# Designing a minibinder against an HxlR family regulator

The target is an HxlR family transcriptional regulator from Actinomycetes.

Target sequence: MTARRSQPARSAPRPGRPVRGSATGRPVMAVFDLLGRRWVLRIVWELHVAATPLTFRELRSACDGISSSVLTRRLHELADACLLTHVGDGYALTATGEGLVVGMQPILEWSRAWSRELAGRGRSSITGDVTAVRPPRR

Starting binder: NKSKGDFSEEFERLLKEGAKRARKAFKWYRKKGSSSLSAAIAAWFFIMFMFPSAFGDSDDEDEYDEFFDRIWDIAMELAEEDIKNQ

The two are predicted to dock like this:
């Protein structure tokens, strides 16, 4: 991993360019760098579950607490990575973006099963589990 | 780099909670047969998915980026220690 720095290295990560964890931009590390950016996983998830394009305003509402400037930046980054595109007045995942959600499913399923096992010893999580249509606020 | 004592009390609280959840997720994935590295990555993803709304309304992304790095380091340390103890 490249050393953590205060540099503004906020450009969209791409395979073949330096990214967190890989000076040469190995594809899997570029994916981790992108998906770890604030709200990226949430935006991808919300576009997936909506099943229809969402407008900018609808995405802001679904990502409770996101600012317009951050959402704009995330949308540009995800579009540059070919994971989403404009459809009419809104945004939708591309086939590539839907493929990423499919690749994430085993992790989400494991998290649901794990949360259920832990809750069986005392209680479920306060706001529900990760299997909800929307992630619980934390 | 800055010392750990330079961050707000709320950041440190979020980091402690994130780390606690990451360690629990890691252990669960290990018990279910995931490799040390796969368990660490899955734990890290779980935290990055669950925590964006816990941070404030700032347009400055440096705090969450630091959170990313700190949780990543914890997850990788879990994997490294796990490998050494095999």
């Amino acid at each position: 991993m490249t050393a953590r720095r205060s540099q503004p290295a906020r450009s969209a990560p791409r395979p073949g360019r330096p990214v967190r964890g890989s000076a040469t931009g190995r594809p899997v590390m570029a994916v981790f760098d992108l998906l770890g950016r604030r709200w990226v996983l949430r935006i991808v998830w919300e576009l997936h579950v909506a099943a229809t394009p969402l407008t900018f305003r609808e995405l802001r509402s679904a990502c409770d607490g996101i600012s317009s400037s951050v959402l704009t930046r995330r949308l540009h980054e995800l579009a540059d990575a070919c994971l989403l595109t404009h459809v009419g007045d809104g945004y939708a995942l591309t086939a590539t973006g839907e493929g990423l959600v499919v690749g994430m499913q085993p992790i989400l399923e494991w998290s649901r099963a794990w949360s259920r096992e832990l809750a069986g010893r005392g209680r479920s999580s306060i706001t529900g589990d990760v299997t909800a249509v929307r992630p619980p606020r934390r | 780099n800055k010392s750990k004592g330079d961050f707000s009390e709320e950041f440190e609280r979020l980091l402690k909670e994130g780390a606690k959840r990451a360690r629990k997720a890691f252990k669960w994935y290990r018990k279910k047969g995931s490799s040390s590295l796969s368990a660490a990555i899955a734990a890290w993803f779980f935290i990055m998915f669950m925590f964006p709304s816990a941070f404030g309304d700032s347009d400055d992304e440096d705090e969450y980026d630091e959170f990313f790095d700190r949780i990543w380091d914890i997850a990788m340390e879990l994997a490294e220690e796990d490998i050494k103890n095999q």

All structures and binding effects here are model predictions, and experiments might show something different.

## The polar rim and the binder's loop

Problem: What follows from replacing binder Glu17, in helix 1, with Ala?

Solution: The replacement is expected to reduce affinity, so the starting binder remains the parent sequence, the best design so far. Glu17 has no lasting target contact and the variant cannot be placed reliably, so contacts do not explain the loss.

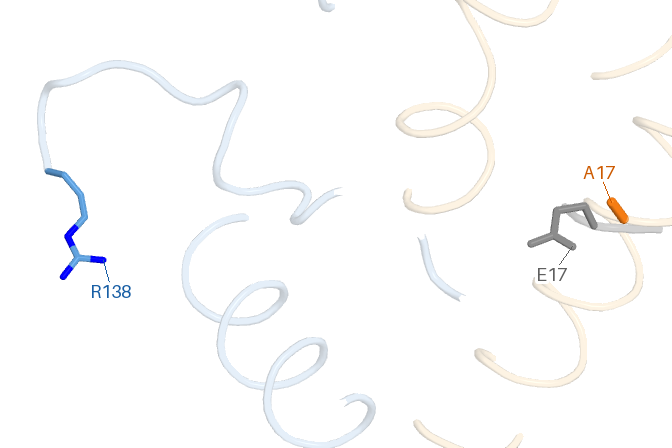
Binder Glu17 to Ala near target Arg138, with the old side chain gray, the new one orange and the target blue. The close-ups each come from a single predicted structure, whose polar contacts are dashed; the text counts only contacts that most of the models share.

Problem: How does Ser53 to Trp, in binder helix 2, fare?

Solution: Lower affinity is expected. Ser53 rests against target Trp39, while the variant's binding geometry is uncertain. A bulky indole may not fit where the small serine sits.

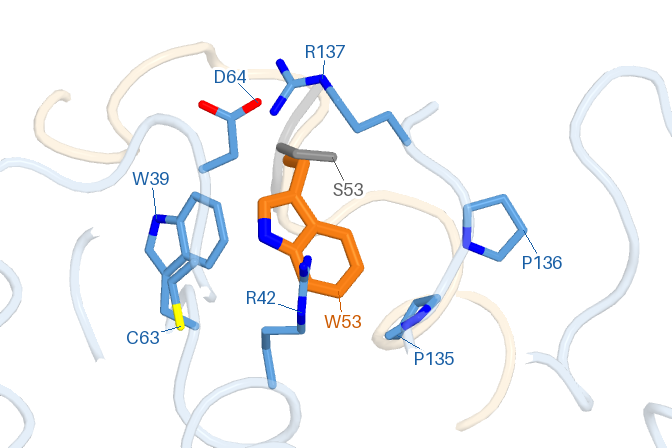
Ser53 to Trp, overlaid on the parent pose, with target residues including Trp39, Arg42 and Asp64.

Problem: What does Asp59 to Leu do in the binder's loop?

Solution: It is expected to reduce affinity. Asp59 hydrogen-bonds to target Ser67 and Ser69. No dependable complex emerges for the variant, but a leucine side chain cannot make those bonds, a likely cost.

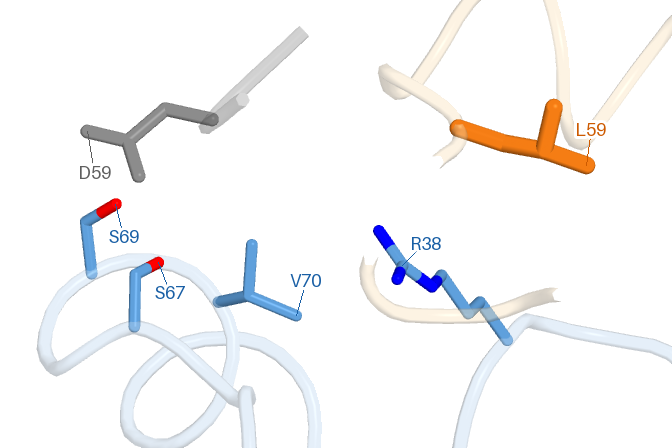
Asp59 to Leu, overlaid on the parent pose, with target Arg38, Ser67, Ser69 and Val70.

Problem: What is the effect of Asp73 to Tyr in binder helix 3?

Solution: Affinity is expected to fall. Asp73 has no regular partner on the target and the tyrosine's placement is unclear, leaving the cause open.

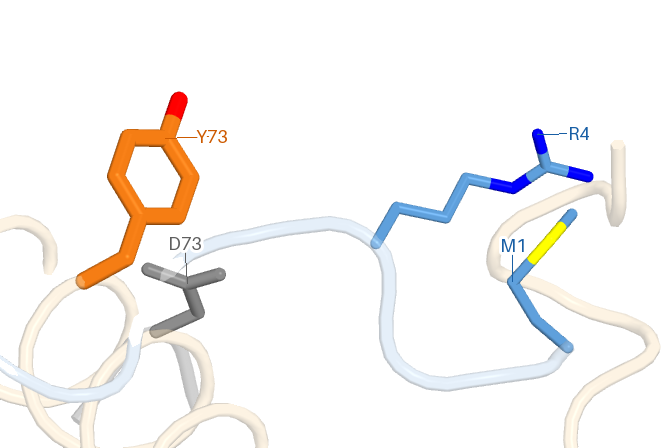
Asp73 to Tyr, with target Met1 and Arg4.

Problem: In the same helix, what comes of Arg70 to Trp?

Solution: This too is expected to reduce affinity. Arg70 does not consistently touch the target, and the variant has no trustworthy pose, so the contacts offer no reason.

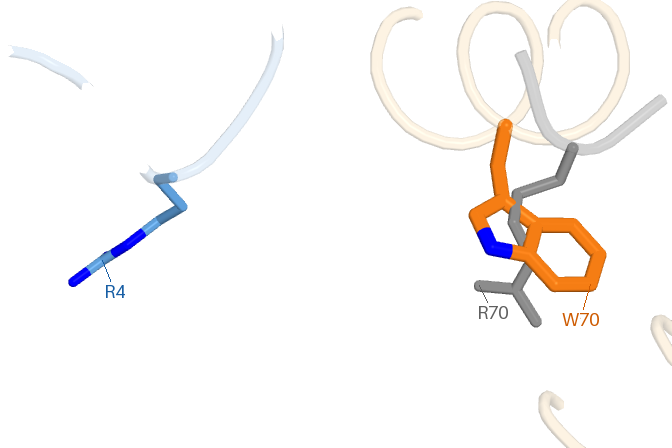
Arg70 to Trp, with target Arg4.

Problem: How does the binder respond to Asp65 to Asn in helix 3?

Solution: Reduced affinity is predicted. Asp65 forms salt bridges with target Arg10 and Arg20. Asparagine is similar in shape but neutral, which suggests that the charge matters, although the variant's own contacts are unresolved.

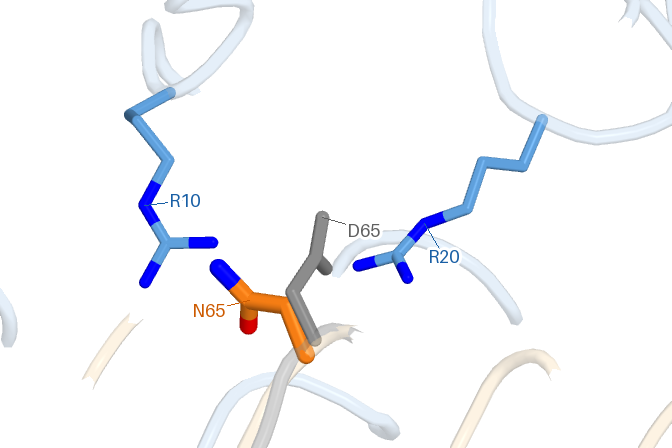
Asp65 to Asn, overlaid on the parent pose, with target Arg10 and Arg20.

Problem: What happens with Pro52 to Asp, near the end of binder helix 2?

Solution: The step is expected to reduce affinity. Pro52 lies against target Trp39 and makes a backbone hydrogen bond to target Arg38. The variant cannot be positioned with confidence; losing the rigid, nonpolar ring may disturb both interactions.

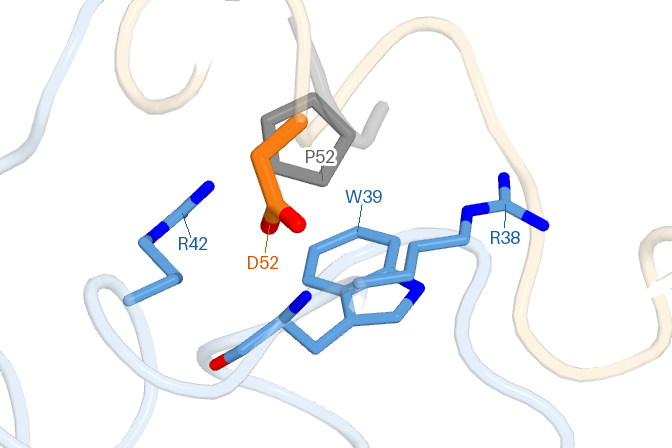
Pro52 to Asp, overlaid on the parent pose, with target Arg38, Trp39 and Arg42.

Problem: Back in binder helix 1, what does Glu17 to Tyr do?

Solution: Predicted affinity drops. There is no steady contact to lose and no reliable new pose. Since alanine also fares worse, glutamate may help through its charge or by stabilizing the binder itself.

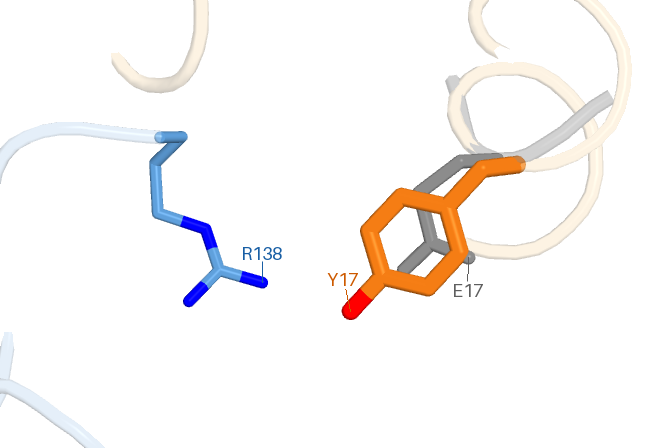
Glu17 to Tyr, overlaid on the parent pose, with target Arg138.

Problem: How does Asp59 to Trp fare in the binder's loop?

Solution: It is expected to reduce affinity. As with leucine, the complex is poorly defined. Both results suggest that target Ser67 and Ser69 prefer a small hydrogen-bond acceptor to a hydrophobic group.

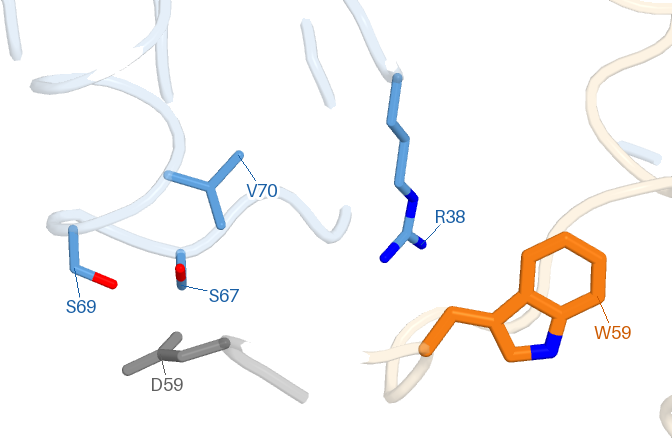
Asp59 to Trp, overlaid on the parent pose, with target Arg38, Ser67, Ser69 and Val70.

## The surface around target Gly36

Problem: What results from combining Glu61 to Trp in the binder's loop with Phe68 to Tyr in helix 3?

Solution: Together they are expected to reduce affinity. Glu61 forms salt bridges with target Arg10, Arg73 and Arg74, while Phe68 lies against target Arg20, Asp33 and Gly36. The variant's arrangement is uncertain, and the lost charge, the added hydroxyl or both could be responsible.

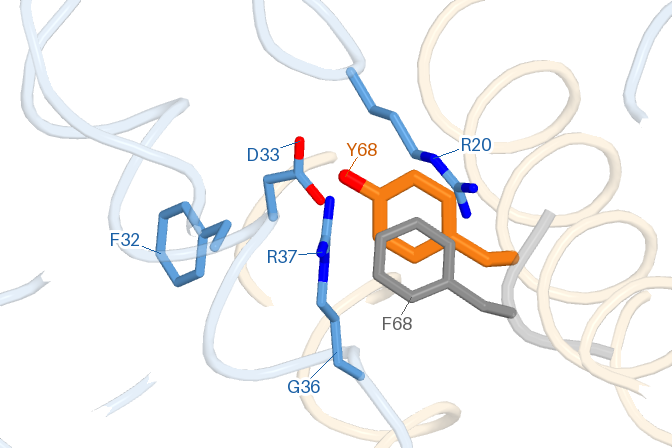
Phe68 to Tyr, with target Arg20, Phe32, Asp33, Gly36 and Arg37.

Problem: What does Tyr64 to Trp do in binder helix 3?

Solution: It is expected to enhance affinity greatly, and the variant becomes the parent sequence. Tyr64 leans on target Arg38. Tryptophan keeps that contact, reaches target Arg37 and hydrogen-bonds to the backbone of target Gly36. Its broad ring and NH donor probably suit this stretch, even though the binder shifts and its Trp72 leaves target Met29.

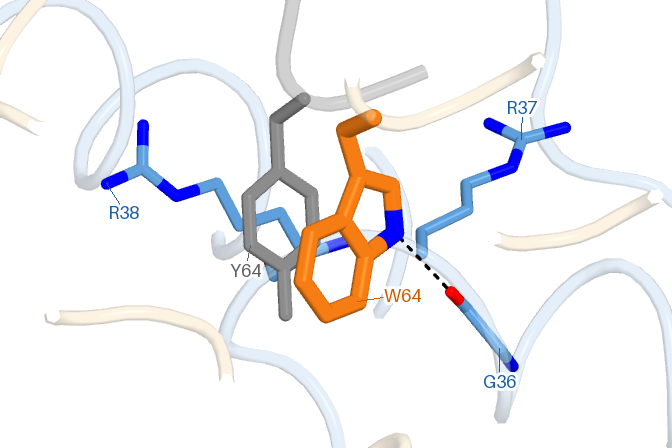
Tyr64 to Trp, with target Gly36, Arg37 and Arg38.

## The hydrophobic center and its borders

Problem: What is the effect of Phe45 to Leu in binder helix 2?

Solution: Enhanced affinity is expected, and Leu45 joins Trp64 in the parent sequence. Leucine keeps phenylalanine's contacts with target Leu35, Leu41 and Ile107 but gives up target Phe32. Elsewhere, binder Arg21 gains a salt bridge to target Asp129. The smaller side chain may settle more easily among these aliphatic neighbors.

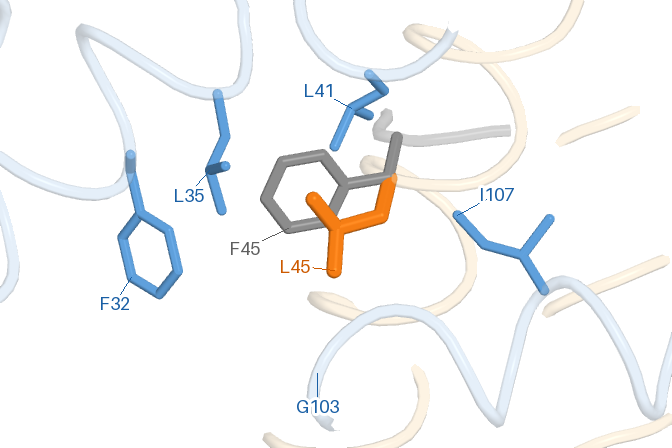
Phe45 to Leu, with target Phe32, Leu35, Leu41, Gly103 and Ile107.

Problem: How does Tyr29 to Ile, in binder helix 1, fare?

Solution: The replacement is expected to reduce affinity. Tyr29 touches target Pro106 and Trp110 and hydrogen-bonds to the Pro106 backbone; isoleucine retains only Trp110. The binder moves and gains contacts with target Ser111, Trp114 and Val130, but its Phe49 loses target Ile107. The gains apparently do not offset the lost bond and packing.

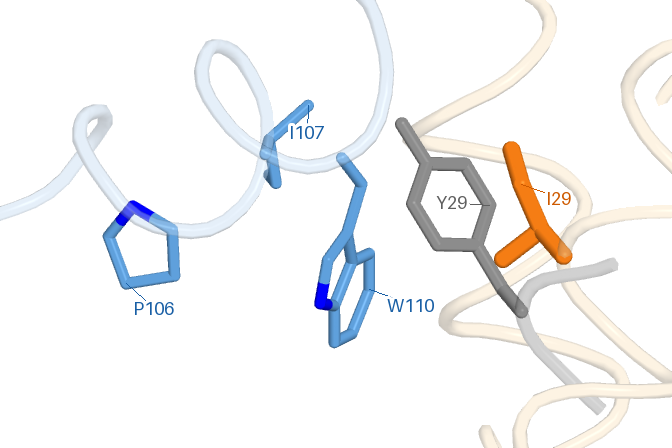
Tyr29 to Ile, with target Pro106, Ile107 and Trp110.

Problem: What comes of Ala42 to Lys in binder helix 2?

Solution: Affinity is expected to stay about the same, so the parent sequence stands. Alanine only grazes target Pro106, whereas lysine rests against it, and binder Phe51 reaches target Val130. The cost of placing a charge near a nonpolar surface may cancel the added packing.

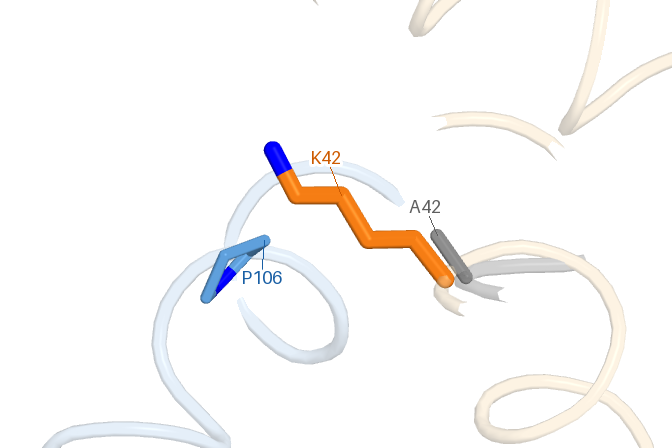
Ala42 to Lys, with target Pro106.

Problem: What happens when Arg21 to Ile, in binder helix 1, accompanies Ala54 to Ser in helix 2?

Solution: Little change in affinity is expected, and the pair is not kept. Position 21 trades its salt bridge with target Asp129 for packing against target Trp114. Ala54 brushes target Val130, Val133 and Arg134, while serine finds no steady partner. The pose shifts, and binder Phe46 meets target Ser111. The replacements could each be neutral or could offset one another.

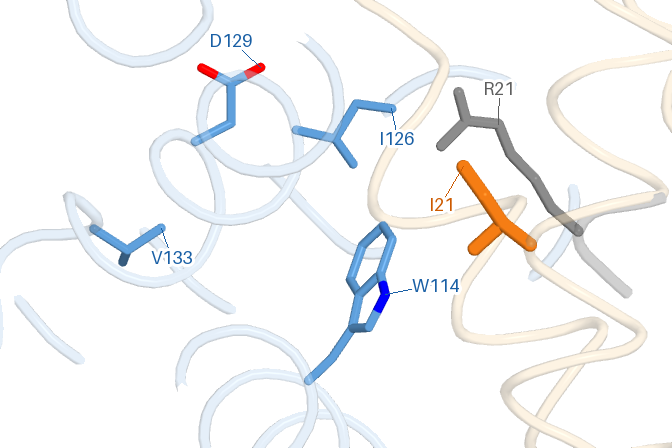
Arg21 to Ile, with target Trp114, Ile126, Asp129 and Val133.

Problem: How does the binder respond to Phe49 to Val in helix 2 together with Phe55 to Ala in the loop?

Solution: A large reduction in affinity is expected. Phe49 nestles among target Leu41, Arg42, Trp45, Met104 and Ile107, whereas Phe55 only skims target Arg38. The variant has no reliable placement. Valine probably underfills the pocket, though this step cannot separate the two replacements.

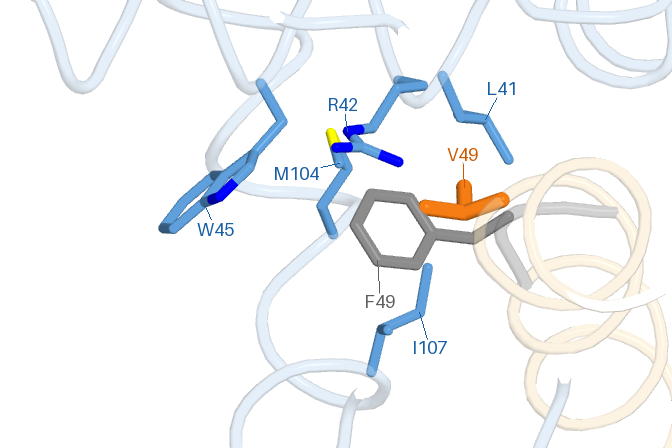
Phe49 to Val, overlaid on the parent pose, with target Leu41, Arg42, Trp45, Met104 and Ile107.

Problem: What does binder Phe49 to Tyr do on its own?

Solution: It is expected to reduce affinity sharply. Tyrosine keeps target Leu41 and Arg42 but loses Trp45, Met104 and Ile107. The binder shifts, and its Trp72 regains target Met29. The largely nonpolar pocket seems to lack either room or a bonding partner for the hydroxyl.

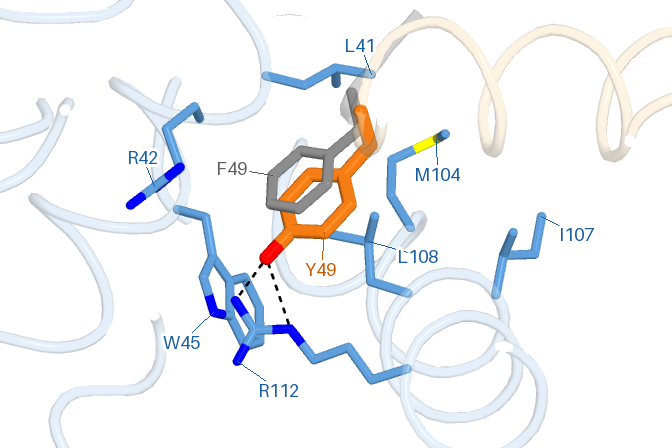
Phe49 to Tyr, with target residues including Leu41, Arg42, Trp45, Met104 and Ile107.

Problem: What results from Leu45 to Lys in binder helix 2 combined with Asp60 to Ala in the loop?

Solution: Affinity is expected to fall steeply. Leu45 sits among target Leu35, Leu41 and Ile107, while Asp60 has no persistent contact. Burying a charge is a plausible cause, but the variant's geometry is uncertain and neither replacement is tested alone.

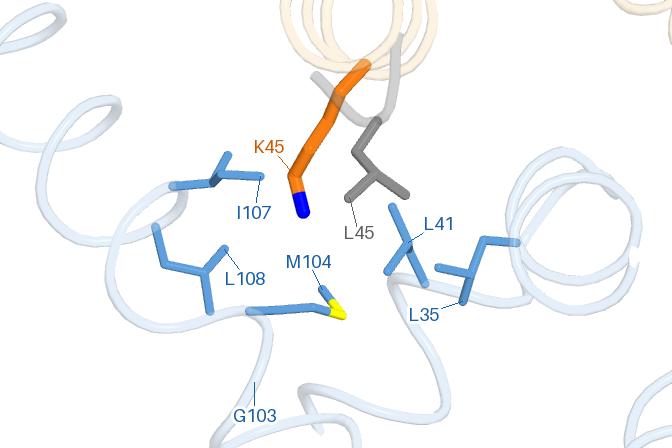
Leu45 to Lys, with target residues including Leu35, Leu41 and Ile107.

Problem: What happens when Arg21 to Ile, in binder helix 1, accompanies Ala42 to Tyr in helix 2?

Solution: The pair is expected to enhance affinity, and both enter the parent sequence. Position 21 again exchanges target Asp129 for Trp114. Tyr42 lies against target Pro106, which alanine scarcely reaches, and target Ile107. Binder Phe46 gains target Ser111, and binder Phe49 gains target Leu108. Because the earlier Ile21 pairing is neutral, tyrosine's wider nonpolar coverage may make the difference, but its effect is not isolated.

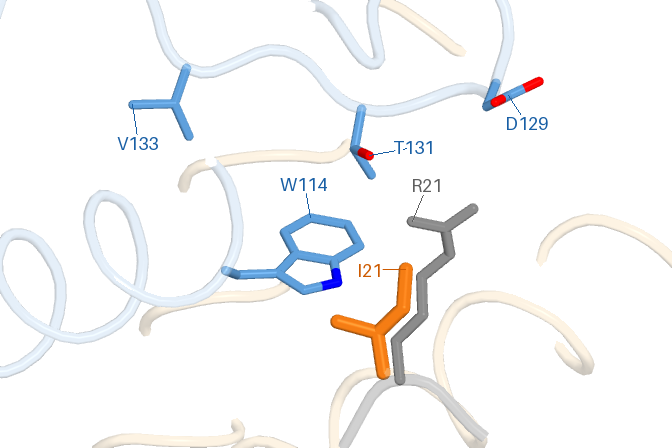
Arg21 to Ile, with target Trp114, Asp129, Thr131 and Val133.

## The whole interface

The best design carries Arg21 to Ile, Ala42 to Tyr, Phe45 to Leu and Tyr64 to Trp. Its interface is modelled with confidence, and its expected affinity is far above that of the starting binder.

Final binder: NKSKGDFSEEFERLLKEGAKIARKAFKWYRKKGSSSLSAAIYAWLFIMFMFPSAFGDSDDEDEWDEFFDRIWDIAMELAEEDIKNQ

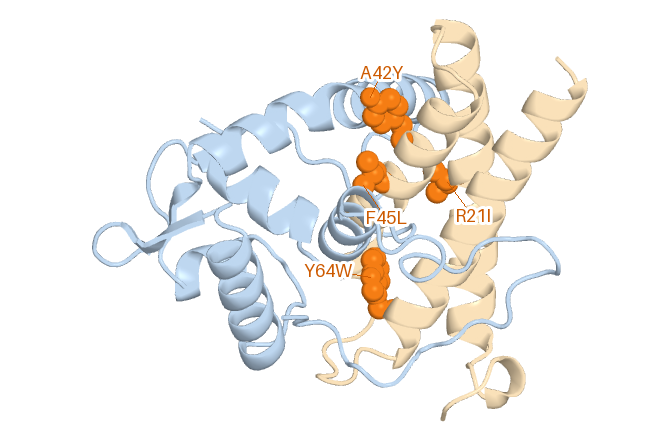
The final complex, with the target pale blue, the binder pale orange and the side chains that differ from the start as orange spheres.

The predictions favor a nonpolar center on binder helix 2, with Phe49 in the pocket lined by target Leu41, Trp45 and Met104, and leucine at binder position 45. Beside it, they favor binder Tyr29 bonding to the target Pro106 backbone, and the binder pair Ile21 and Tyr42 covering target Trp114, Pro106 and Ile107. Binder position 64 does best with tryptophan, which both lies against target Arg38 and bonds to the target Gly36 backbone.

At the rim, the predictions favor keeping binder Pro52 and a small Ser53 against target Trp39, binder Asp59 facing the target's serines, and acidic side chains near its arginines. They argue against a hydroxyl on binder Phe49, bulk at position 53, hydrophobic groups at 59 and, less directly, a small residue at 49 or a charge at 45. Binder Glu17, Arg70 and Asp73 also fare better than the replacements tried, despite having no steady target contact.